# Mutating a nanobody against an archaeal uridylate kinase

The surface covered in this work lay in the C-terminal portion of an archaeal uridylate kinase, where strands and loops meet the edges of helices. The binder was a 125-residue nanobody. All structures and binding outcomes here were computational estimates, and none was measured.

Target sequence: MKIVIKIGGSLIQPGEEIDLELVSKYAEIIRRLKREGHQLVIVVGGGVIARKYIEAMRKLEAPESICDLLGIKITRLNAYILISAVGDDVYPKVPESLEEAISVFSMGKIVVMGGLQPGQSTNAVAALLAESIRADILVNATTVDGVYTAPPETPGAKKLAQVTTEQLMEIMRSSTEFKAGEYRLFDPLAILIVRRAKLLVKIVDGRNPQNVLKAIKGEKVGTTIIP

Starting binder sequence: EVQLQASGGGFVQPGGSLRLSCAASGYTISFLPMGWFRQAPGKEREFVSAIGDYRGTDTYYADSVKGRFTISRDNSKNTVYLQMNSLRAEDTATYYCAPYVIDDDIRDESNYGYWGQGTQVTVSS

Here is the predicted structure of the unmutated complex.
């Protein structure tokens, strides 16, 4: 299969320390999927350190686009950590353009990357890569176990096994405004790409990396986005 | 608008076979967990079978149908099937298909939505 995996940066950097145990588990899963004959692109987010730097930049009154540039650089640092953990069969450089990523993918190397441009989330980058390579599945590994009808802390909130792109847009609009570094399950740009490309997308709890394997096998896990 | 069409019902003698189909208009169901339920006259709707995965390997059956019914999916046709073999009079009911919407007990009908029309299965000698 052609697989895009988005690994939330908070999985790699949940605090000030990098979670090397979890990174090692993801590296093992990536090597396993490669041995099974899958073609892989991994997109990595920024994590807690990205949020710390962005918060400092906002206190200095930096424009959001400049905060995004810094966030992109941090996502690429996290990508290099994962490249080192995976080792063999991985392209040893973080692609900085869609064209470079596609070219490396066509050579049969594992691609590991971060952000591309200000105003784009790593979710949108993952969706663009999935569209461009005609991926069979996009797995979004995050710190929640799926999409809920309302914020999970809300009384009566229920976890959805499925959600339409329309419903997801409404949930995201009512919960938060689009801002750099803020929590997003799937931002508006990513949702639009999923819809136009009719992508198979699963949002799973990435704190258990086995959920990525379950999603790829098509097991009942997390939330499925219906384009 | 989401609409599901269950079809393939009919009259059959005890021991016979039928194949039910569940297809959707307006969206792709091949990525969704799907379930079959049935309702006999004067009874509550009961769980029959569910398919939880894209490849069709995560399957669930009510005890009363296990070994006789087989749930499957054809993702190229955007369709879920229920193959019913060794049919009995007690299998007489209207059969419904629905997507699994709330991530809770897959056997509980309250976790399914977008209920469409059913298809009648009648088993009699």
């Amino acid at each position: 299969m052609k697989i895009v995996i988005k690994i939330g940066g908070s999985l790699i950097q949940p605090g000030e320390e990098i979670d090397l145990e979890l990174v090692s588990k993801y590296a093992e899963i990536i090597r396993r999927l490669k041995r099974e004959g899958h073609q892989l692109v991994i997109v990595v987010g920024g994590g807690v350190i990205a949020r710390k730097y962005i918060e400092a930049m906002r206190k200095l009154e930096a424009p959001e686009s400049i905060c995004d540039l810094l966030g992109i650089k941090i996502t690429r640092l996290n990508a290099y950590i994962l490249i080192s953990a995976v080792g063999d069969d991985v392209y040893p450089k973080v692609p900085e353009s869609l064209e470079e990523a596609i070219s490396v993918f066509s050579m049969g190397k594992i691609v590991v990357m971060g952000g591309l441009q200000p105003g784009q989330s790593t979710n949108a980058v993952a969706a663009l890569l999935a569209e461009s390579i005609r991926a069979d599945i996009l797995v979004n590994a995050t710190t929640v176990d799926g999409v809920y009808t309302a914020p999970p802390e809300t009384p009566g909130a229920k976890k959805l096994a499925q959600v339409t792109t329309e419903q997801l847009m409404e949930i995201m609009r009512s919960s938060t405004e689009f801002k750099a570094g803020e929590y997003r399950l799937f931002d508006p740009l990513a949702i639009l790409i999923v819809r136009r490309a009719k992508l198979l997308v699963k949002i799973v709890d990435g704190r258990n990396p086995q959920n990525v394997l379950k999603a790829i096998k098509g097991e009942k896990v997390g939330t499925t986005i219906i384009p | 608008e989401v609409q599901l069409q269950a079809s393939g019902g009919g009259f059959v003698q005890p021991g016979g076979s039928l194949r039910l189909s569940c297809a959707a208009s307006g969206y792709t169901i091949s990525f969704l967990p799907m379930g079959w339920f049935r309702q006999a006259p004067g009874k509550e709707r009961e769980f029959v079978s569910a398919i939880g995965d894209y490849r069709g390997t995560d399957t669930y059956y009510a005890d009363s149908v296990k070994g006789r019914f087989t749930i499957s999916r054809d993702n190229s046709k955007n369709t879920v099937y229920l193959q019913m073999n060794s049919l009995r009079a007690e299998d007489t009911a209207t059969y419904y298909c629905a997507p699994y919407v709330i991530d809770d007990d897959i056997r509980d009908e309250s976790n399914y939505g977008y209920w469409g029309q059913g298809t009648q299965v009648t088993v009699s000698s």

Residues were numbered sequentially along each chain, rather than by an antibody scheme. Each design was made from, and compared with, the best one so far, called the baseline. All mutations were in the binder, around its three binding loops, CDR1, CDR2 and CDR3.

## Design 1: R55N

Arg55 in CDR2 was changed to a shorter, neutral asparagine. The starting binder had no reliable pose on the target, so the arginine had no assignable contacts. When R55N was modeled, the complex was essentially unaffected. The pose remained uncertain, and the starting sequence stayed as the baseline.

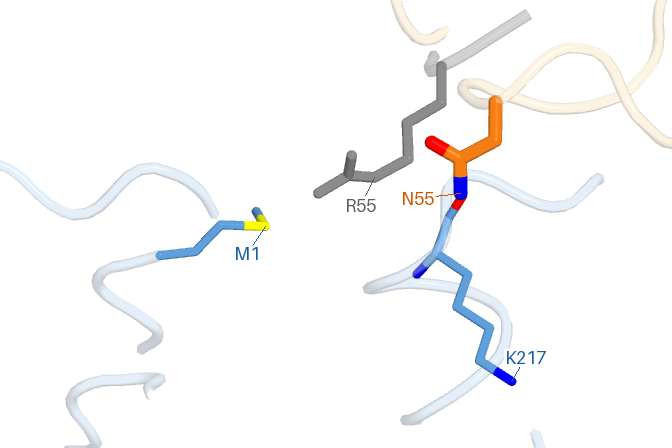
R55N near target Met1 and Lys217, with the old side chain in gray, the new one in orange and target residues in blue. The close-ups each come from a single predicted structure, whose polar contacts are dashed; a bond that most other predictions lack is treated as absent in the text.

## Design 2: I106Q

Ile106 in CDR3, also without known partners, became a polar glutamine. The predicted verdict on this variant was an impaired binder. With neither version placed convincingly, no contact could explain the decline, and the mutation was dropped.

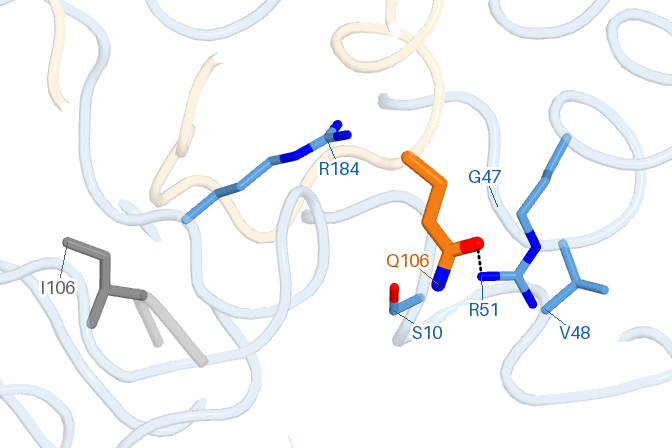
I106Q, with the old binder laid onto the new pose, beside target Ser10, Gly47, Val48, Arg51 and Arg184.

## Design 3: I102T

Ile102 in CDR3 had no established contacts and was replaced by threonine, which is also β-branched but smaller and more polar. The computed result was detrimental. The binding mode was still unresolved, and isoleucine was retained.

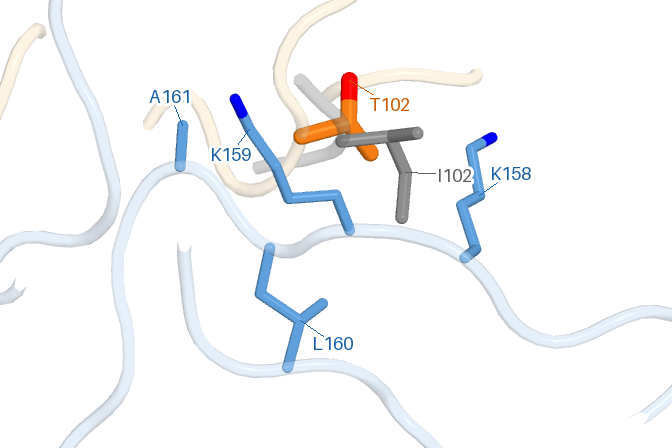
I102T with target Lys158, Lys159, Leu160 and Ala161.

## Design 4: V101I

Val101 in CDR3, whose partners were likewise undefined, gained one carbon as isoleucine. The V101I variant was predicted to be a worse binder than the baseline. No dependable pose emerged to show why, and valine stayed.

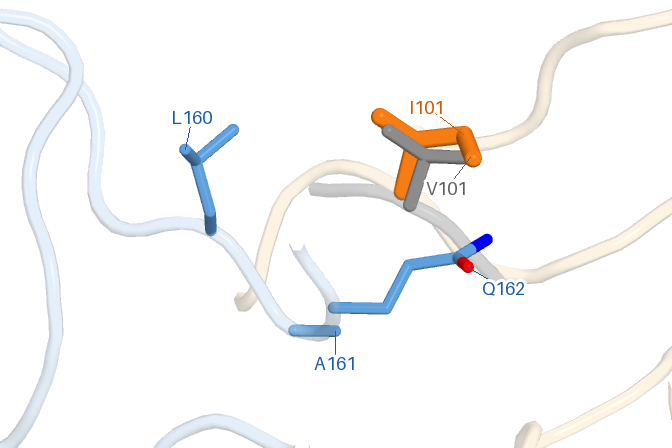
V101I with target Leu160, Ala161 and Gln162.

## Design 5: D53T

Asp53 in CDR2, not yet placed against the target, lost its negative charge on becoming threonine. The variant's affinity was estimated to be lower than the baseline's. The model was too uncertain to tie this to an interaction, and aspartate was kept.

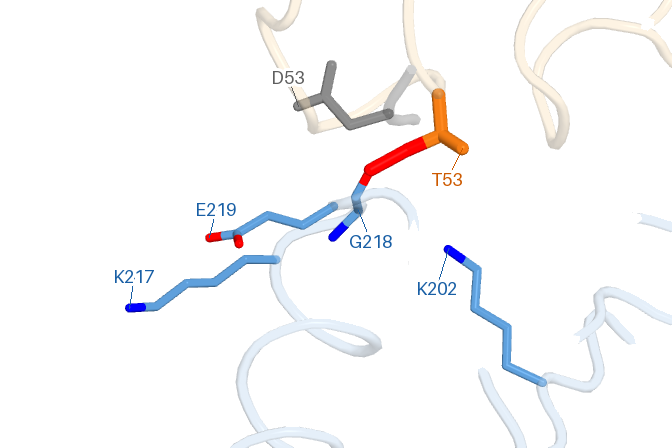
D53T with target Lys202, Lys217, Gly218 and Glu219.

## Design 6: Y27N, I102V and Y114G

Tyr27 in CDR1 became asparagine, while Ile102 and Tyr114 in CDR3 became valine and glycine. None of the three had reliable contacts. Together, the mutations were expected to weaken the complex. All removed nonpolar bulk, but the pose stayed uncertain and no single change could be blamed. The set was discarded.

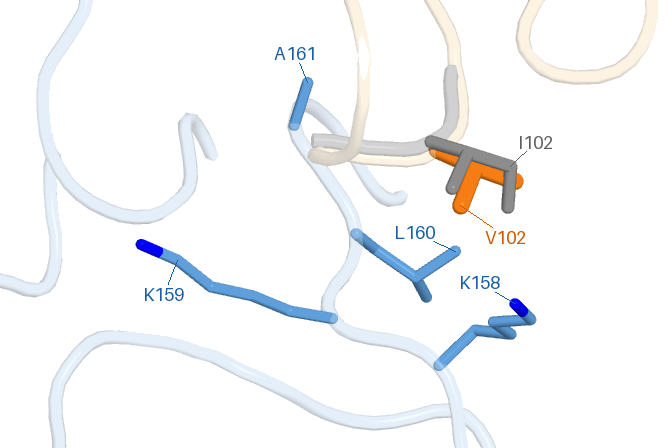
I102V with target Lys158, Lys159, Leu160 and Ala161.

## Design 7: G52L, Y54M and D104E

In CDR2, Gly52 became leucine and Tyr54 became methionine; in CDR3, Asp104 was lengthened to glutamate. The old residues had no assignable partners. When these mutations were modeled, the complex was greatly stabilized, and the variant became the baseline.

A credible pose appeared for the first time. Leu52 rested against target Lys220, Met54 lay on target Gly218 with a hydrogen bond between their backbones, and Glu104 leaned on target Lys158. Lysine has a long hydrocarbon stem beneath its charged tip, so leucine plausibly supplied a packing surface that glycine lacked. The gain, however, could only be credited to the three mutations together.

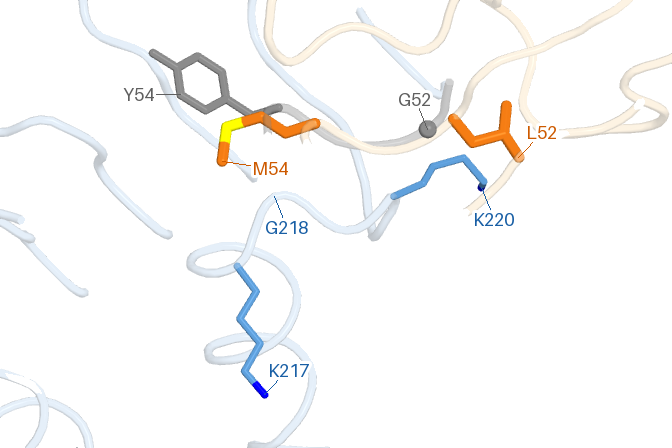
Y54M and G52L with target Lys217, Gly218 and Lys220.

## Design 8: F31M, M54F and R55Y

Phe31 in CDR1, which touched target Leu200, became methionine. Met54, bonded to target Gly218, became phenylalanine, and Arg55, which only grazed target Lys217, became tyrosine. The predicted verdict was an impaired binder, and the baseline stood.

Each new residue kept the same partner, and the backbone bond to Gly218 survived. Two neighboring aromatic rings may have suited CDR2 poorly, but the contacts neither explained the loss nor singled out a mutation.

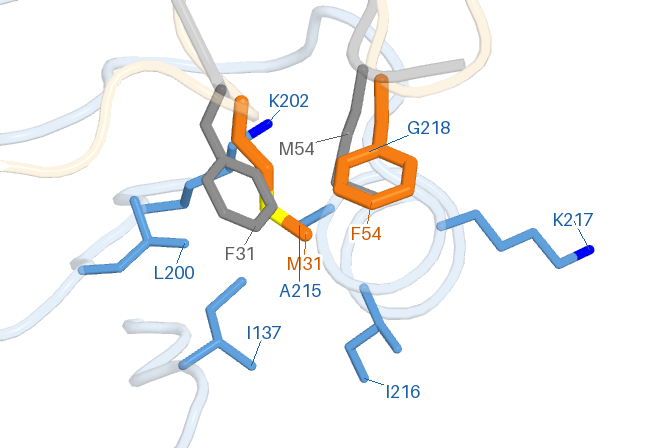
F31M and M54F with target residues including Leu200, Lys202, Lys217 and Gly218.

## Design 9: R55D

Arg55, at the fringe of the interface by target Lys217, had its charge reversed. The computed effect was inconsequential, and R55D was not carried forward.

Asp55 hardly reached Lys217 either, which probably limited any benefit from the opposite charge. Elsewhere, binder Glu104 formed a salt bridge with target Lys158, without an evident overall gain.

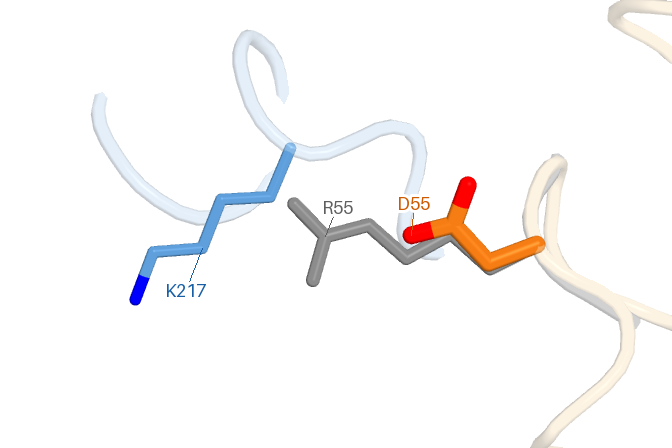
R55D with target Lys217.

## Design 10: L52F

Leu52, which lay against target Lys220, was enlarged to phenylalanine. This variant was predicted to bind less well than the baseline, and leucine was retained.

Phe52 still contacted Lys220. Binder Phe31 even added contacts with target Lys202 and Gly218, as did binder Val101 with target Gln162. These changes did not account for the decline, but they showed that more contacts need not mean a better prediction.

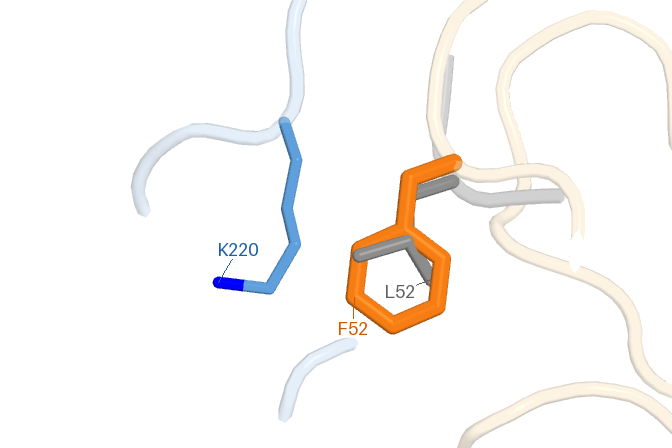
L52F with target Lys220.

## Design 11: P33H

Pro33 in CDR1 touched target Lys220 and hydrogen-bonded through its backbone to target Gln162. It was replaced by histidine. The variant's affinity was estimated to be higher than the baseline's, so P33H was carried forward.

His33 kept both interactions and also packed against target Ala161 and Gln162. Binder Phe31 shifted from target Leu200 to Gln162, while binder Leu32 gave up packing on Gln162 and target Ile226 and gained a backbone hydrogen bond to Gln162. The salt bridge from binder Glu104 to target Lys158 also appeared. The larger, polar ring and the release of proline's backbone constraint probably let CDR1 settle more closely around the glutamine.

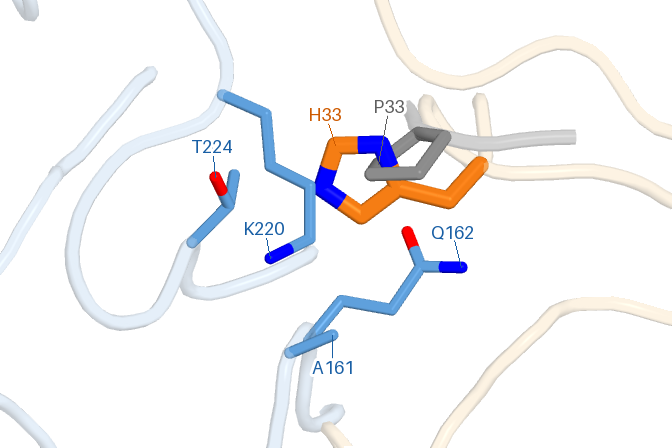
P33H with target Ala161, Gln162, Lys220 and Thr224.

## Design 12: L52D

Leu52, still packed against target Lys220, became a negatively charged aspartate. L52D was expected to weaken the complex severely, and it was rejected.

Asp52 kept the contact and formed a salt bridge with Lys220. However, binder Phe31 moved from target Gln162 back to Leu200, and binder Leu32 lost its bond to Gln162 and its contact with target Thr224. The salt bridge probably could not repay the cost of stripping water from a carboxylate and losing leucine's nonpolar surface.

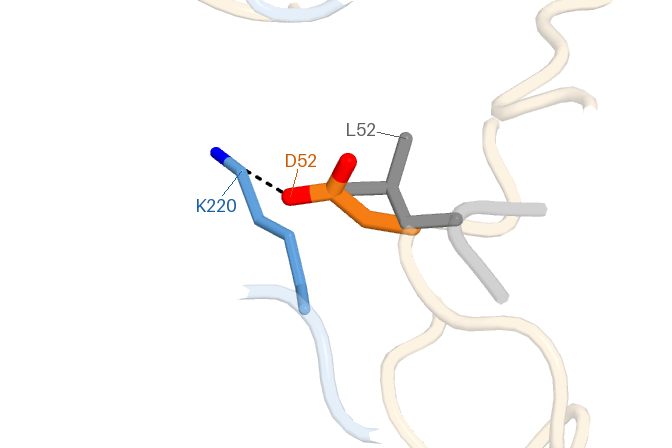
L52D with target Lys220.

## Design 13: L52Y

Leu52, the partner of target Lys220, was next changed to tyrosine. When L52Y was modeled, the stability of the complex was about the same, and the baseline kept leucine.

Tyr52 packed against target Glu219 and Lys220 and hydrogen-bonded to the backbone of target Val221. Binder His33 left Lys220 to contact and bond with target Thr224, binder Leu32 moved from Thr224 to Ile226, and binder Glu104 lost its packing on target Lys158. Gains and losses appeared to cancel. The hydroxyl's extra bond might explain why tyrosine was tolerated where phenylalanine was not, although they were tested on different baselines.

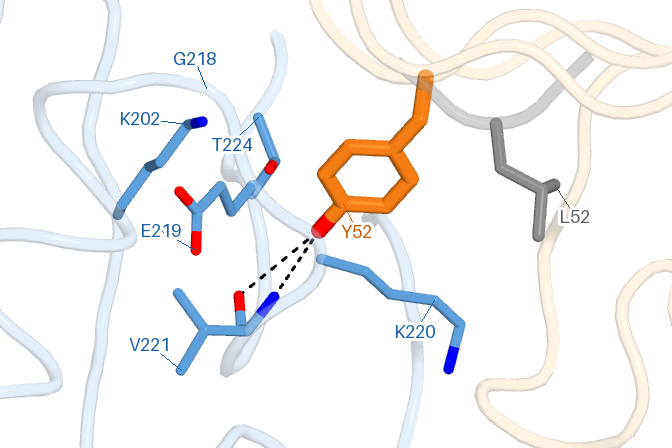
L52Y with target Lys202, Gly218, Glu219, Lys220, Val221 and Thr224.

## Design 14: I102W

Ile102 in CDR3, by now resting on target Lys158, was replaced by tryptophan. The predicted verdict was a badly impaired binder, and the mutation was dropped.

The model no longer gave a trustworthy pose. The bulky ring may have disrupted the fit of CDR3 along the target loop. Since the smaller threonine had also done poorly, isoleucine's particular size and shape seemed to suit this position.

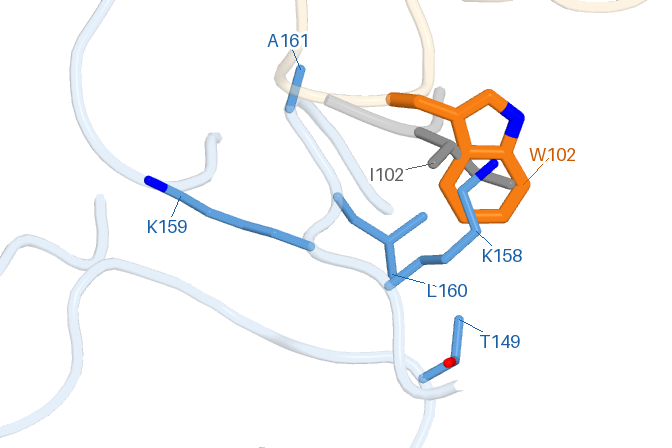
I102W with target Thr149, Lys158, Lys159, Leu160 and Ala161.

## Design 15: Y100R

Tyr100 in CDR3 packed against target Ala161 and bonded through its backbone to target Gln162. It became arginine. The computed outcome was detrimental, so tyrosine stayed.

Arg100 preserved the backbone bond but lost the Ala161 contact, and the salt bridge between binder Asp103 and target Lys220 disappeared. A flexible, positive side chain probably covered the alanine less well than a ring and disturbed the charge pairing nearby.

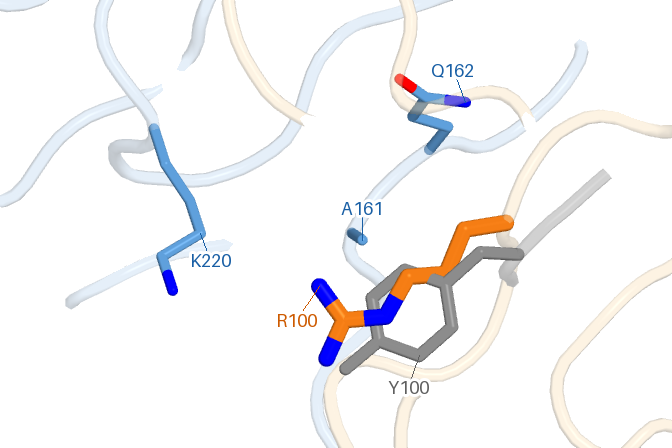
Y100R with target Ala161, Gln162 and Lys220.

## Design 16: R55N

Arg55, now skimming target Lys217, Gly218 and Glu219, was again changed to asparagine. The R55N variant was predicted to be a better binder than the baseline, and it took its place.

Asn55 brushed the same three residues just as lightly, so the contacts did not explain the gain. The same mutation had made no clear difference in the starting binder, which suggested that its value depended on the surrounding sequence and pose.

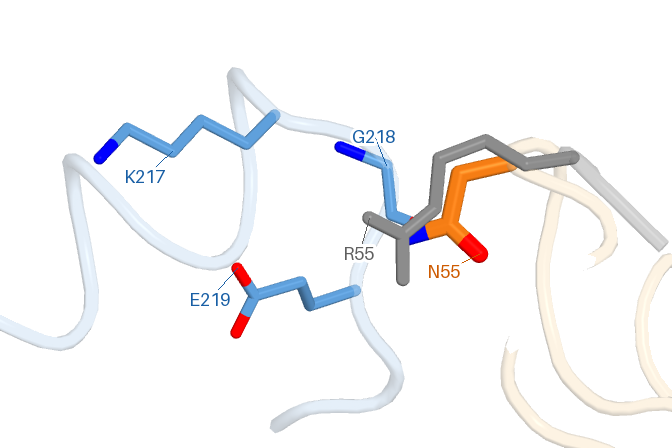
R55N with target Lys217, Gly218 and Glu219.

## Design 17: L32R, P99T and Y114W

Leu32 in CDR1, which touched target Thr224 and bonded through its backbone to target Gln162, became arginine. In CDR3, Pro99 became threonine and Tyr114 became tryptophan; the proline had only marginal contact with Gln162, and the tyrosine with target Thr164 and Gln167. The variant's affinity was estimated to be far below the baseline's, and the set was rejected.

Arg32 kept the old interactions and reached target Ile226, Thr99 hydrogen-bonded to Gln162, and Trp114 stayed peripheral. Binder His33 gained a bond to the backbone of target Ala161. Against this, binder Met54 lost its backbone bond to target Gly218, and binder Phe31 and Glu104 lost their packing on target Thr164 and Lys158. Losses in all three loops suggested a shifted fit, which could not be assigned to one mutation.

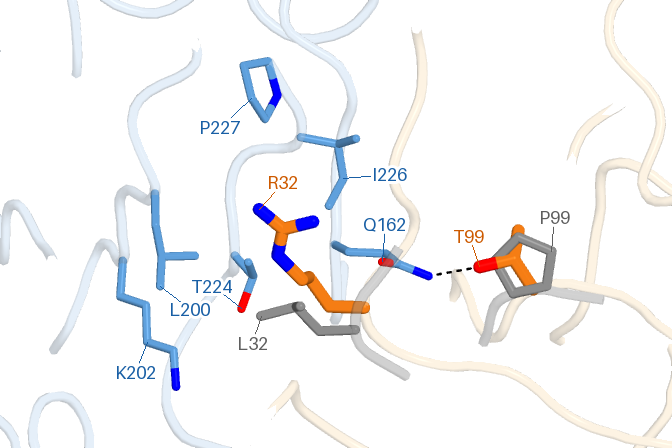
L32R and P99T with target Gln162, Leu200, Lys202, Thr224, Ile226 and Pro227.

## The best design

Design 16 was the best overall, carrying P33H, G52L, Y54M, R55N and D104E. It had a confidently modeled interface and was predicted to bind far better than the starting nanobody.

Final binder sequence: EVQLQASGGGFVQPGGSLRLSCAASGYTISFLHMGWFRQAPGKEREFVSAILDMNGTDTYYADSVKGRFTISRDNSKNTVYLQMNSLRAEDTATYYCAPYVIDEDIRDESNYGYWGQGTQVTVSS

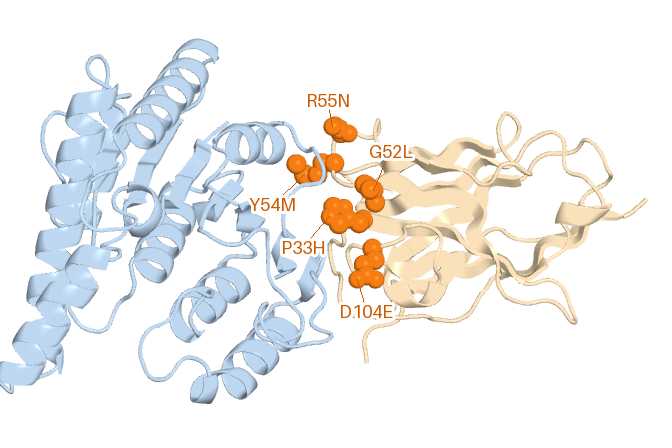
The whole final complex, with the target in pale blue, the binder in pale orange and the side chains that differ from the start as orange spheres.

## What the predictions favored on this target

The predictions favored a binder that hydrogen-bonded through its backbone to target Gln162, using Leu32, His33 and Tyr100. Backbone-to-backbone bonds joined binder Val101 to target Ala161, Asp103 to target Lys159, and Met54 to target Gly218. Around these, histidine was preferred to proline at binder position 33 and tyrosine to arginine at 100, both rings covering target Ala161. Binder Phe31 lay on target Gln162, Thr164 and Ile226, and binder Met54 on target Leu200.

The target's lysines were met with both charge and packing. Acidic binder residues supplied the salt bridges: Asp53 to Lys202, Asp103 to Lys159 and Lys220, and Glu104 to Lys158. Medium-sized aliphatic side chains supplied packing, with binder Leu52 on Lys220 and Ile102 on Lys158. Tyrosine was a comparable alternative at 52, and asparagine was favored over arginine at the peripheral position 55 in the later pose.

The predictions argued most strongly against aspartate at 52, tryptophan at 102 and the combination of L32R, P99T and Y114W, and also against phenylalanine at 52 and arginine at 100. An added salt bridge or hydrogen bond was not favored when it came with a loosened fit elsewhere in the binding loops.